The antibody in this example covers a largely helical surface of a YHS domain-containing protein from Pseudomonadota. Its heavy chain lies mainly over an aromatic patch where a helix meets a loop, and its light chain mainly over a stretch of mixed charged and nonpolar residues.

Target sequence: MTGHFSLMTIILLFTSSALATEPLVYTGLRSNTALGGYDSVSYFESGQPAKGSAGHATEYNGATWRFANPENLARFKNDPQRYAPSYGGYCAWAVSQGYLAKGDPQHWAIRNERLYLNVNKSVHDQWLADPEGFILKANANWPRVLE

Starting antibody Fv: VH: EVQLVQSGAEVKKPGASVKVSCKASGYTFTDYNMYWVRQAPGQGLEWIGEIILLFGRTNFNEKFKSRATLTVDTSTSTAYLELSSLRSEDTAVYYCARGDHMAYWGQGTLVTVSS VL: DIQMTQSPSSLSASVGDRVTITCKASQNIGILVAWFQQKPGKAPKGLIYSASKLHSGVPSRFSGSGSGTDFTLTISSLQPEDFATYYCQQTLSRPRTFGQGTKVEIK

Structure prediction before any mutation:
């Protein structure tokens, strides 16, 4: 009776944590700051990227978000799902391919009232040739691509 | 001008391997995916797989996964398909096509597998 | 795997006719379909991507429509150079499966 219980317990205890879920928000290696510290609201309100400051910051989805001014901070706090970039700020083209890469704050577009980022100019230009198609592919992969 | 120029026709025996090349020009090679497609005589198009150069990743049609290898040489802007354990049903024209909707295709490489 | 079924398998038409080719996906693929033209002895040529967007240099007589599972390629006024086989392809998931083709013959 006693020997059979030991085998079951040993098998369960040797299960290693081999799989890691990638963070919901891309922050890079050195910080917990989303979007490289750029203000996600500024894309909507002023039509271009702007650096945020630590003085205008909030927590959302496990990351720190920074804003250029208190009005943009207030807009984000009121509707963070609208203003946060799609796919956690990862490269939208990469997500469409089933992979993760950083989203660059300087390579951006707004489509259907949502912010998208890409890793570099070349990838961004490819994405712009068919944003609706790449969005549909990326939506099919998100959030499973994090697993 | 974007061009994909493939290697010449090949005749192989069953059980052999073939390596088809696809030399790209007129664009930045590492920025675009490369797809491979084949067409048996009188038949339709069959997707073999892809290499995503930005990430160094390959994805295959399961039918070919155990026998196909996709590689690139970035110094010569050349993509390669290698297919091993050839059978007569592998007789086909093999095409490379540049990703992003496959607007550009190579001219095709006829591989004939005969006993 | 997602299956793509084209209709008809072949058709004959006269220069100037409106030609319609359909493609049905075995599951919802949104707009993620492409269309290709292949002339005998030649590599395929991309015509349409994402259901309705024309590749650069494709004549405006070609158009595509549909979403979900049902897609259509239309040639509004068939020209002699449009004699070819046409293929649809789904681009949602791997493998990127093609339809079996539709051969268009000019009378």
């Amino acid at each position: 009776m006693t020997g059979h219980f030991s085998l079951m317990t040993i098998i369960l205890l040797f299960t290693s944590s081999a799989l890691a879920t990638e963070p919901l928000v891309y922050t890079g290696l050195r910080s917990n700051t989303a979007l490289g510290g750029y203000d996600s609201v500024s894309y909507f309100e002023s039509g271009q990227p702007a650096k945020g400051s630590a003085g205008h910051a909030t927590e959302y989805n496990g990351a720190t978000w920074r804003f250029a001014n208190p009005e943009n901070l207030a807009r984000f706090k009121n509707d963070p799902q609208r203003y946060a970039p799609s796919y956690g700020g990862y490269c939208a083209w990469a997500v469409s391919q089933g992979y993760l890469a950083k989203g660059d704050p300087q390579h951006w577009a707004i489509r259907n009232e949502r912010l998208y980022l890409n890793v570099n100019k070349s990838v961004h230009d490819q994405w712009l040739a068919d944003p609706e198609g790449f969005i549909l592919k990326a939506n099919a992969n998100w959030p499973r691509v994090l697993e | 001008e974007v061009q994909l120029v493939q290697s010449g026709a090949e005749v192989k025996k069953p059980g052999a391997s073939v390596k088809v090349s696809c030399k790209a020009s007129g664009y930045t090679f590492t920025d675009y995916n490369m797809y491979w497609v084949r067409q048996a005589p009188g038949q339709g198009l069959e997707w073999i797989g892809e290499i995503i150069l930005l990430f160094g990743r390959t994805n295959f049609n399961e039918k070919f996964k155990s026998r196909a290898t996709l590689t690139v040489d970035t110094s010569t802007s050349t993509a390669y398909l290698e297919l091993s354990s050839l059978r007569s049903e592998d007789t086909a024209v093999y095409y490379c096509a540049r990703g992003d909707h496959m607007a550009y295709w190579g001219q095709g490489t006829l591989v004939t597998v005969s006993s | 795997d997602i299956q793509m079924t084209q209709s008809p398998s072949s058709l004959s038409a006269s220069v100037g006719d409106r030609v319609t080719i359909t493609c049905k996906a075995s599951q919802n693929i949104g707009i993620l379909v492409a269309w290709f033209q292949q002339k005998p002895g030649k590599a395929p040529k991309g015509l349409i991507y994402s259901a309705s967007k024309l590749h650069s240099g494709v004549p405006s007589r070609f158009s595509g429509s549909g979403s979900g599972t049902d897609f259509t390629l239309t040639i509004s006024s068939l020209q002699p150079e449009d004699f070819a086989t046409y293929y649809c392809q789904q681009t949602l998931s791997r493998p990127r499966t093609f339809g079996q083709g539709t051969k268009v013959e000019i009378k």

Residues are numbered sequentially along each chain, not by an antibody scheme. All structures and binding outcomes here are computed predictions, with no experiment behind them.

At the outset, heavy-chain CDR-H2 gathers around target W93 and Y99, while CDR-H1 reaches target W93, Q97, S122 and Q126. Target D130 is surrounded by heavy-chain H101 and light-chain Y49, S50 and K53. Each trial edits the working design, the best one so far, and is compared with it.

If light-chain S50Y is made, binding is likely to be far poorer. This CDR-L2 serine forms a hydrogen bond with target D130, and with tyrosine in its place the antibody cannot be positioned reliably. Both side chains carry a hydroxyl, but tyrosine holds it beyond a bulky ring, which the site probably cannot accommodate. The serine stays.

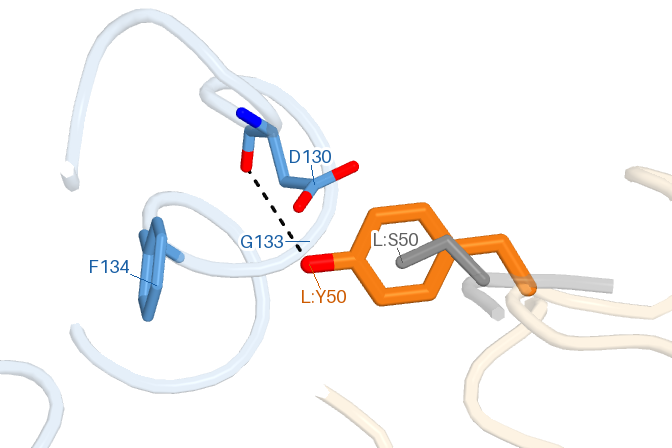
Light-chain S50Y, with the old side chain in gray, the new one in orange, and target D130, G133 and F134 in blue. Here and below, any dashes link polar atoms that lie close in one sampled model; the text follows the consensus of the predictions, so the two can differ.

The prediction for light-chain R94E is a large loss of binding. From CDR-L3, the arginine donates a hydrogen bond to the backbone of target Q97. Glutamate is shorter, opposite in charge and unable to act as that donor. Any of these differences may matter, but the variant yields no dependable model in which to check, and it is set aside.

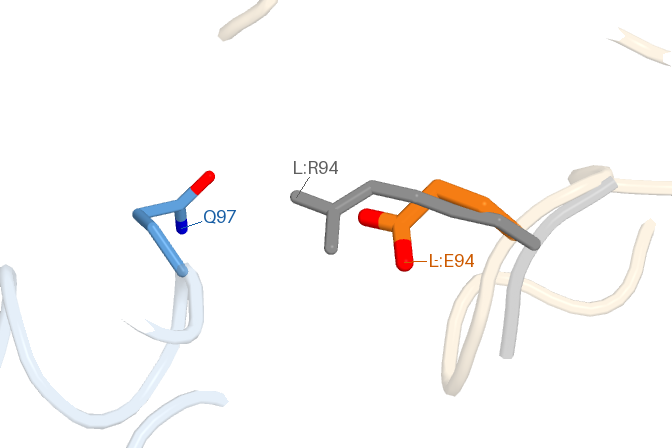
Light-chain R94E beside target Q97, with the variant laid onto the earlier design's pose.

Heavy-chain Y32G is expected to weaken binding greatly. The CDR-H1 tyrosine rests against target Q126, whereas glycine only grazes target W93 and Q126. Neighbouring heavy-chain D31 also loses its backbone hydrogen bond to target Q126, suggesting that the ring both supplies contact surface and steadies the loop. The tyrosine is retained.

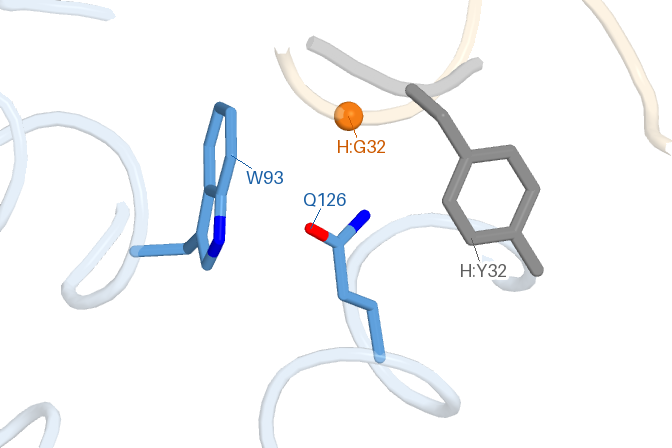
Heavy-chain Y32G with target W93 and Q126.

Predicted affinity after light-chain Y49R stands far below that of the working design. This framework tyrosine lies against target D130, and arginine exchanges that packing for a hydrogen bond to the backbone of target A129. A positive charge near an aspartate looks attractive, yet no salt bridge appears, and a flexible chain seems a poor substitute for the ring. The edit is dropped.

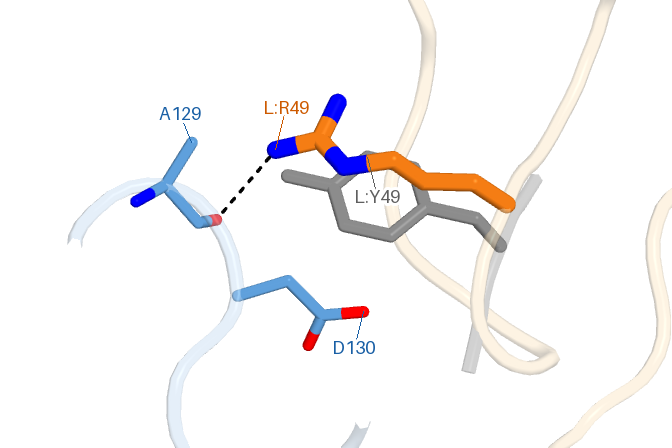
Light-chain Y49R with target A129 and D130.

Once light-chain S50H is introduced, the modelled interaction weakens sharply. Histidine preserves the hydrogen bond to target D130, but the antibody shifts. Heavy-chain H101 loses its packing against that aspartate, and light-chain L32 loses its own against target G133 and K137. Taken with the tyrosine trial, this suggests that the bond must come from a small side chain, and the serine remains.

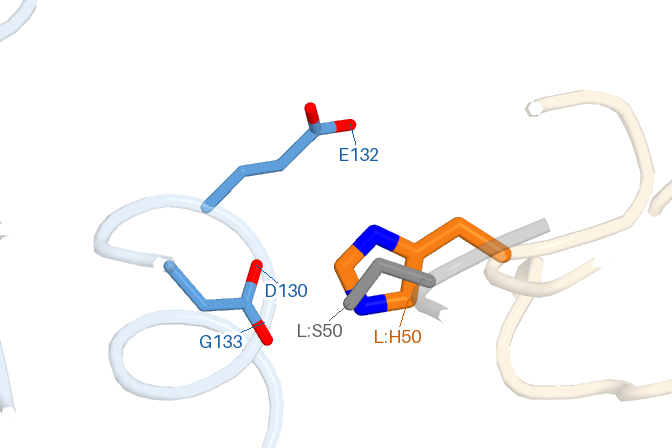
Light-chain S50H with target D130, E132 and G133.

If light-chain Y49W is made, binding is likely to be poorer. Tryptophan leans on target D130 as tyrosine does, but the hydrogen bond from heavy-chain H101 to that residue disappears. Keeping an aromatic face may be why the penalty is smaller than with arginine, although the larger ring appears to disturb its surroundings. The working design is unchanged.

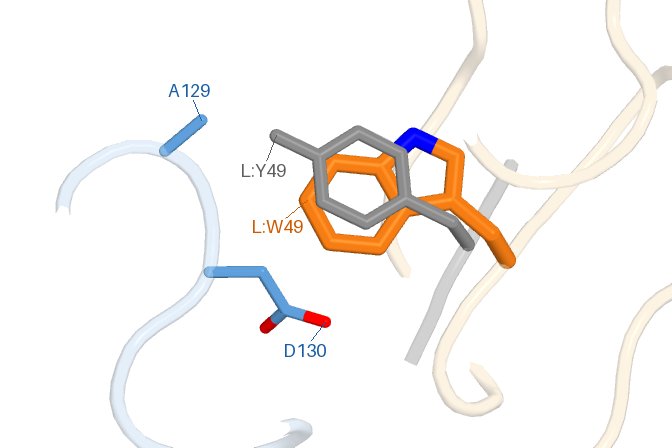
Light-chain Y49W with target A129 and D130.

The prediction for heavy-chain H101P is a gain in binding. The CDR-H3 histidine both touches and hydrogen-bonds to target D130, while proline makes no lasting contact with the target. However, adjacent heavy-chain D100 gains a hydrogen bond to target Q97 and a salt bridge with target K137. Proline restricts the backbone and plausibly holds the loop in a shape that presents this neighbour well. The edit enters the working design.

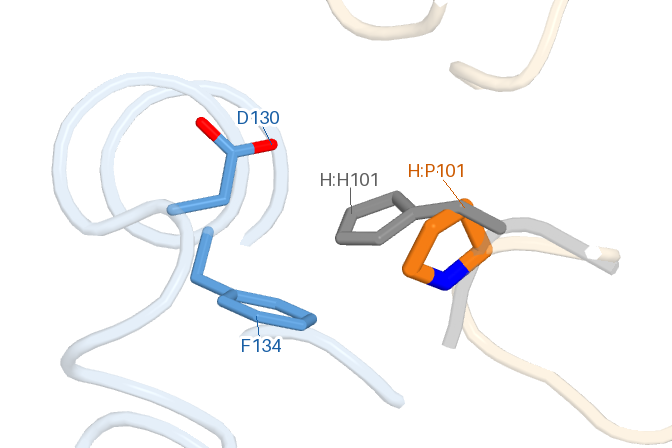
Heavy-chain H101P with target D130 and F134.

Light-chain T91S is expected to leave binding about as it is. Threonine and serine at this CDR-L3 position both just brush target K137, so the lost methyl group seems to matter little. Light-chain R96 comes close to the same lysine, pairing like charges without an evident net cost. The edit is not carried forward.

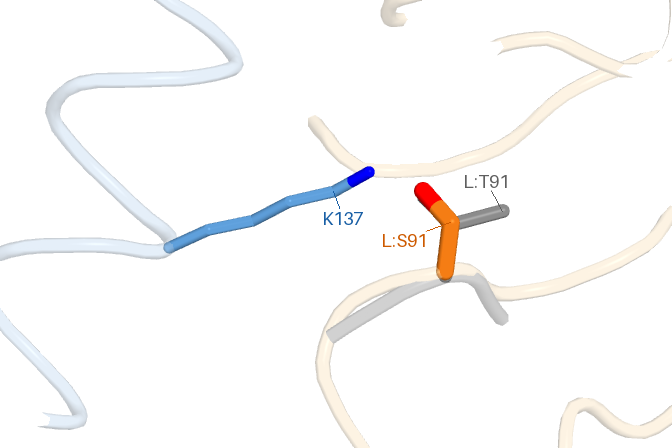
Light-chain T91S with target K137.

Predicted affinity after heavy-chain N33L stands above that of the working design. The CDR-H1 asparagine sits against target W93 and hydrogen-bonds to target Q97, whereas leucine makes only glancing contact with the latter. These contacts do not explain the gain, though a nonpolar side chain may be easier to bury beside the aromatic patch. The working design now carries heavy-chain N33L/H101P.

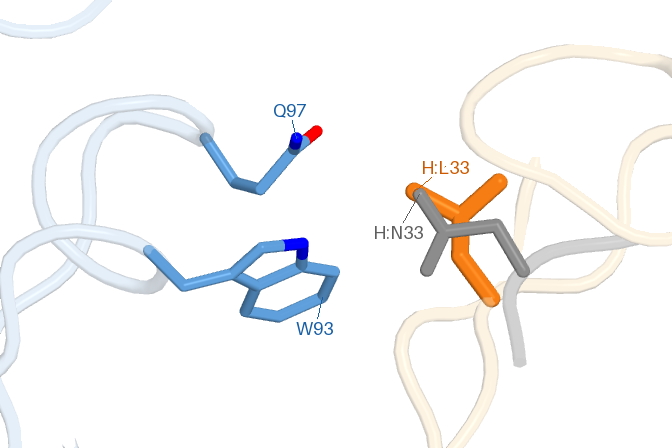
Heavy-chain N33L with target W93 and Q97.

Once light-chain T91S is introduced into this updated design, the modelled interaction persists essentially unaltered. Either side chain again makes only marginal contact with target K137, so the result holds in two backgrounds. The threonine stays.

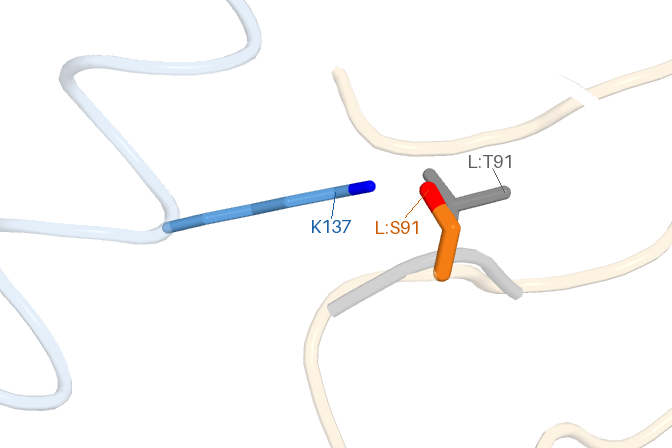
Light-chain T91S beside target K137.

If light-chain L32I is made, binding is likely to be comparable. Both isomers fit against target G133, L136 and K137 from CDR-L1. Light-chain T91 gains a hydrogen bond to target K137 and light-chain L92 gains packing there, while light-chain Y49 loses a hydrogen bond that it makes in the working design to the backbone of target A129. These changes may roughly cancel, and the leucine is kept.

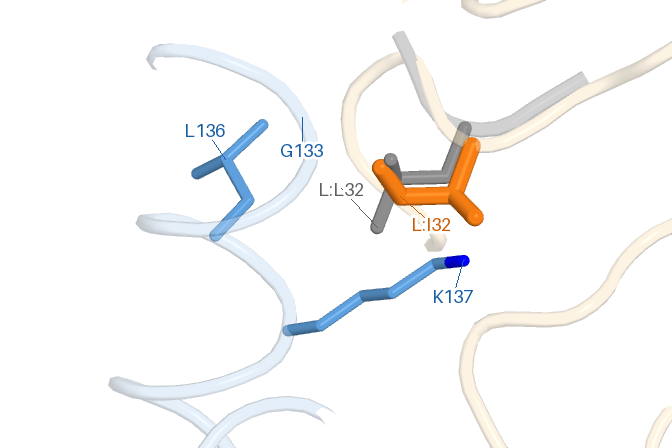
Light-chain L32I with target G133, L136 and K137.

The prediction for light-chain Y49K is a large loss of binding. Lysine still lies against target D130 but lacks the tyrosine's hydrogen bond to the backbone of target A129. Arginine makes that bond without the packing and also fares badly, so the position seems to favor a tyrosine-sized ring that can provide both. The edit is discarded.

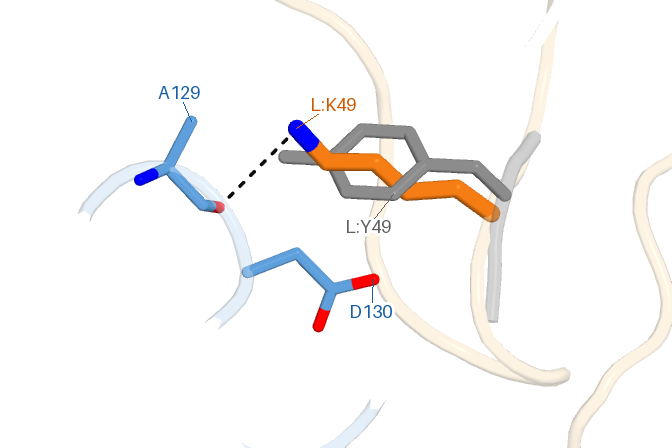
Light-chain Y49K with target A129 and D130.

Light-chain L32F is expected to weaken binding greatly. Phenylalanine meets the same target residues as leucine: G133, L136 and K137. Light-chain K53 gains packing against target D130, and light-chain T91 a backbone hydrogen bond to target K137. Across the interface, however, heavy-chain I52 loses its packing against target W93, as does heavy-chain D100 against target F134. The bulkier ring may improve the seating of one chain at the expense of the other. The leucine remains.

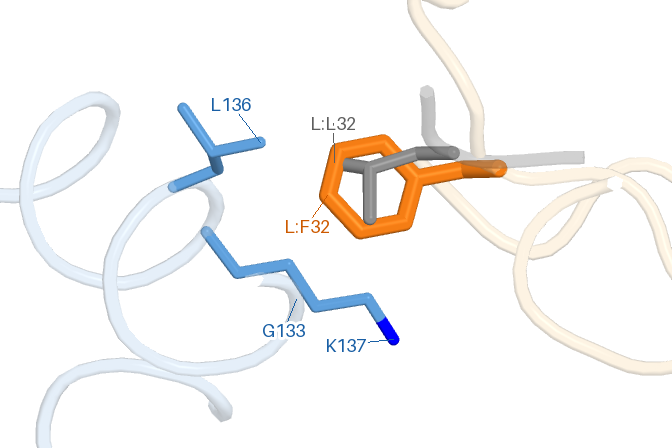
Light-chain L32F with target G133, L136 and K137.

Predicted affinity after heavy-chain L53K stands above that of the working design. Neither residue at this CDR-H2 position keeps steady contact with the target, so the effect appears indirect. Heavy-chain D31 gains a hydrogen bond to target N120, heavy-chain F55 reaches target V119, and light-chain R94 adds a hydrogen bond to target Y99. Lysine tolerates solvent better than leucine and may let the loop settle differently. The edit is kept.

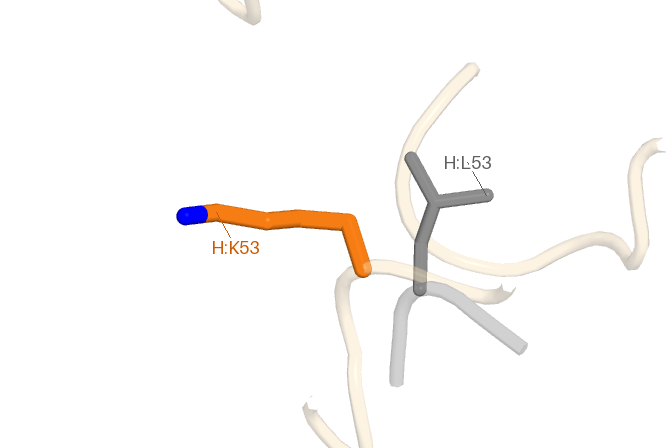
Heavy-chain L53K, with no target residue near enough to be drawn.

The best design overall carries heavy-chain N33L/L53K/H101P with the light chain unchanged. It is predicted to bind far better than the starting antibody, and its interface is modelled with confidence.

Final design: VH: EVQLVQSGAEVKKPGASVKVSCKASGYTFTDYLMYWVRQAPGQGLEWIGEIIKLFGRTNFNEKFKSRATLTVDTSTSTAYLELSSLRSEDTAVYYCARGDPMAYWGQGTLVTVSS VL: DIQMTQSPSSLSASVGDRVTITCKASQNIGILVAWFQQKPGKAPKGLIYSASKLHSGVPSRFSGSGSGTDFTLTISSLQPEDFATYYCQQTLSRPRTFGQGTKVEIK

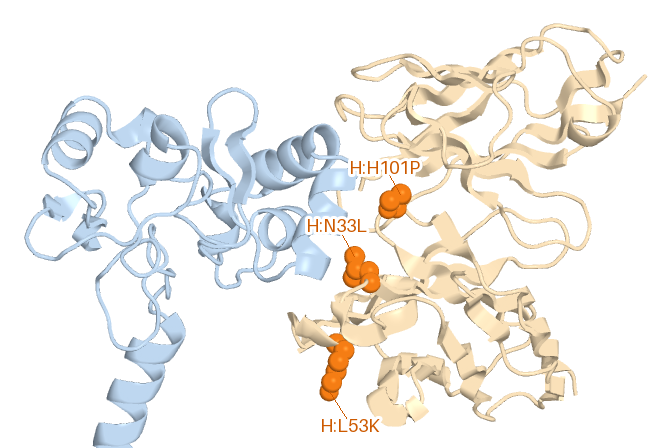
The final complex, with the target in pale blue, the antibody in pale orange, and side chains that differ from the start as orange spheres.

Over the target's aromatic patch, the predictions favor nonpolar side chains edged by hydrogen bonds. In the final model, heavy-chain I52 and F55 cover target W93 and Y99, and heavy-chain L33 now rests against target W93 and Q97. Heavy-chain N59 and light-chain R94 supply hydrogen bonds nearby, while heavy-chain Y32 provides a ring against target Q126. Around target D130, the favored arrangement is tyrosine at light-chain position 49 and a small hydrogen-bond donor at 50, with light-chain K53 forming salt bridges to target D130 and E132. Target K137 is best met by a medium-sized aliphatic residue at light-chain position 32 and the negative charge of heavy-chain D100.

The predictions also favor proline at heavy-chain position 101 and lysine at heavy-chain position 53, which seem to help other residues reach the target. They disfavor rings at light-chain positions 32 and 50, a positive charge or a larger ring at light-chain position 49, glutamate at light-chain position 94, and glycine at heavy-chain position 32. Because an edit can keep its own contacts and still cost others, each is best judged across the whole interface.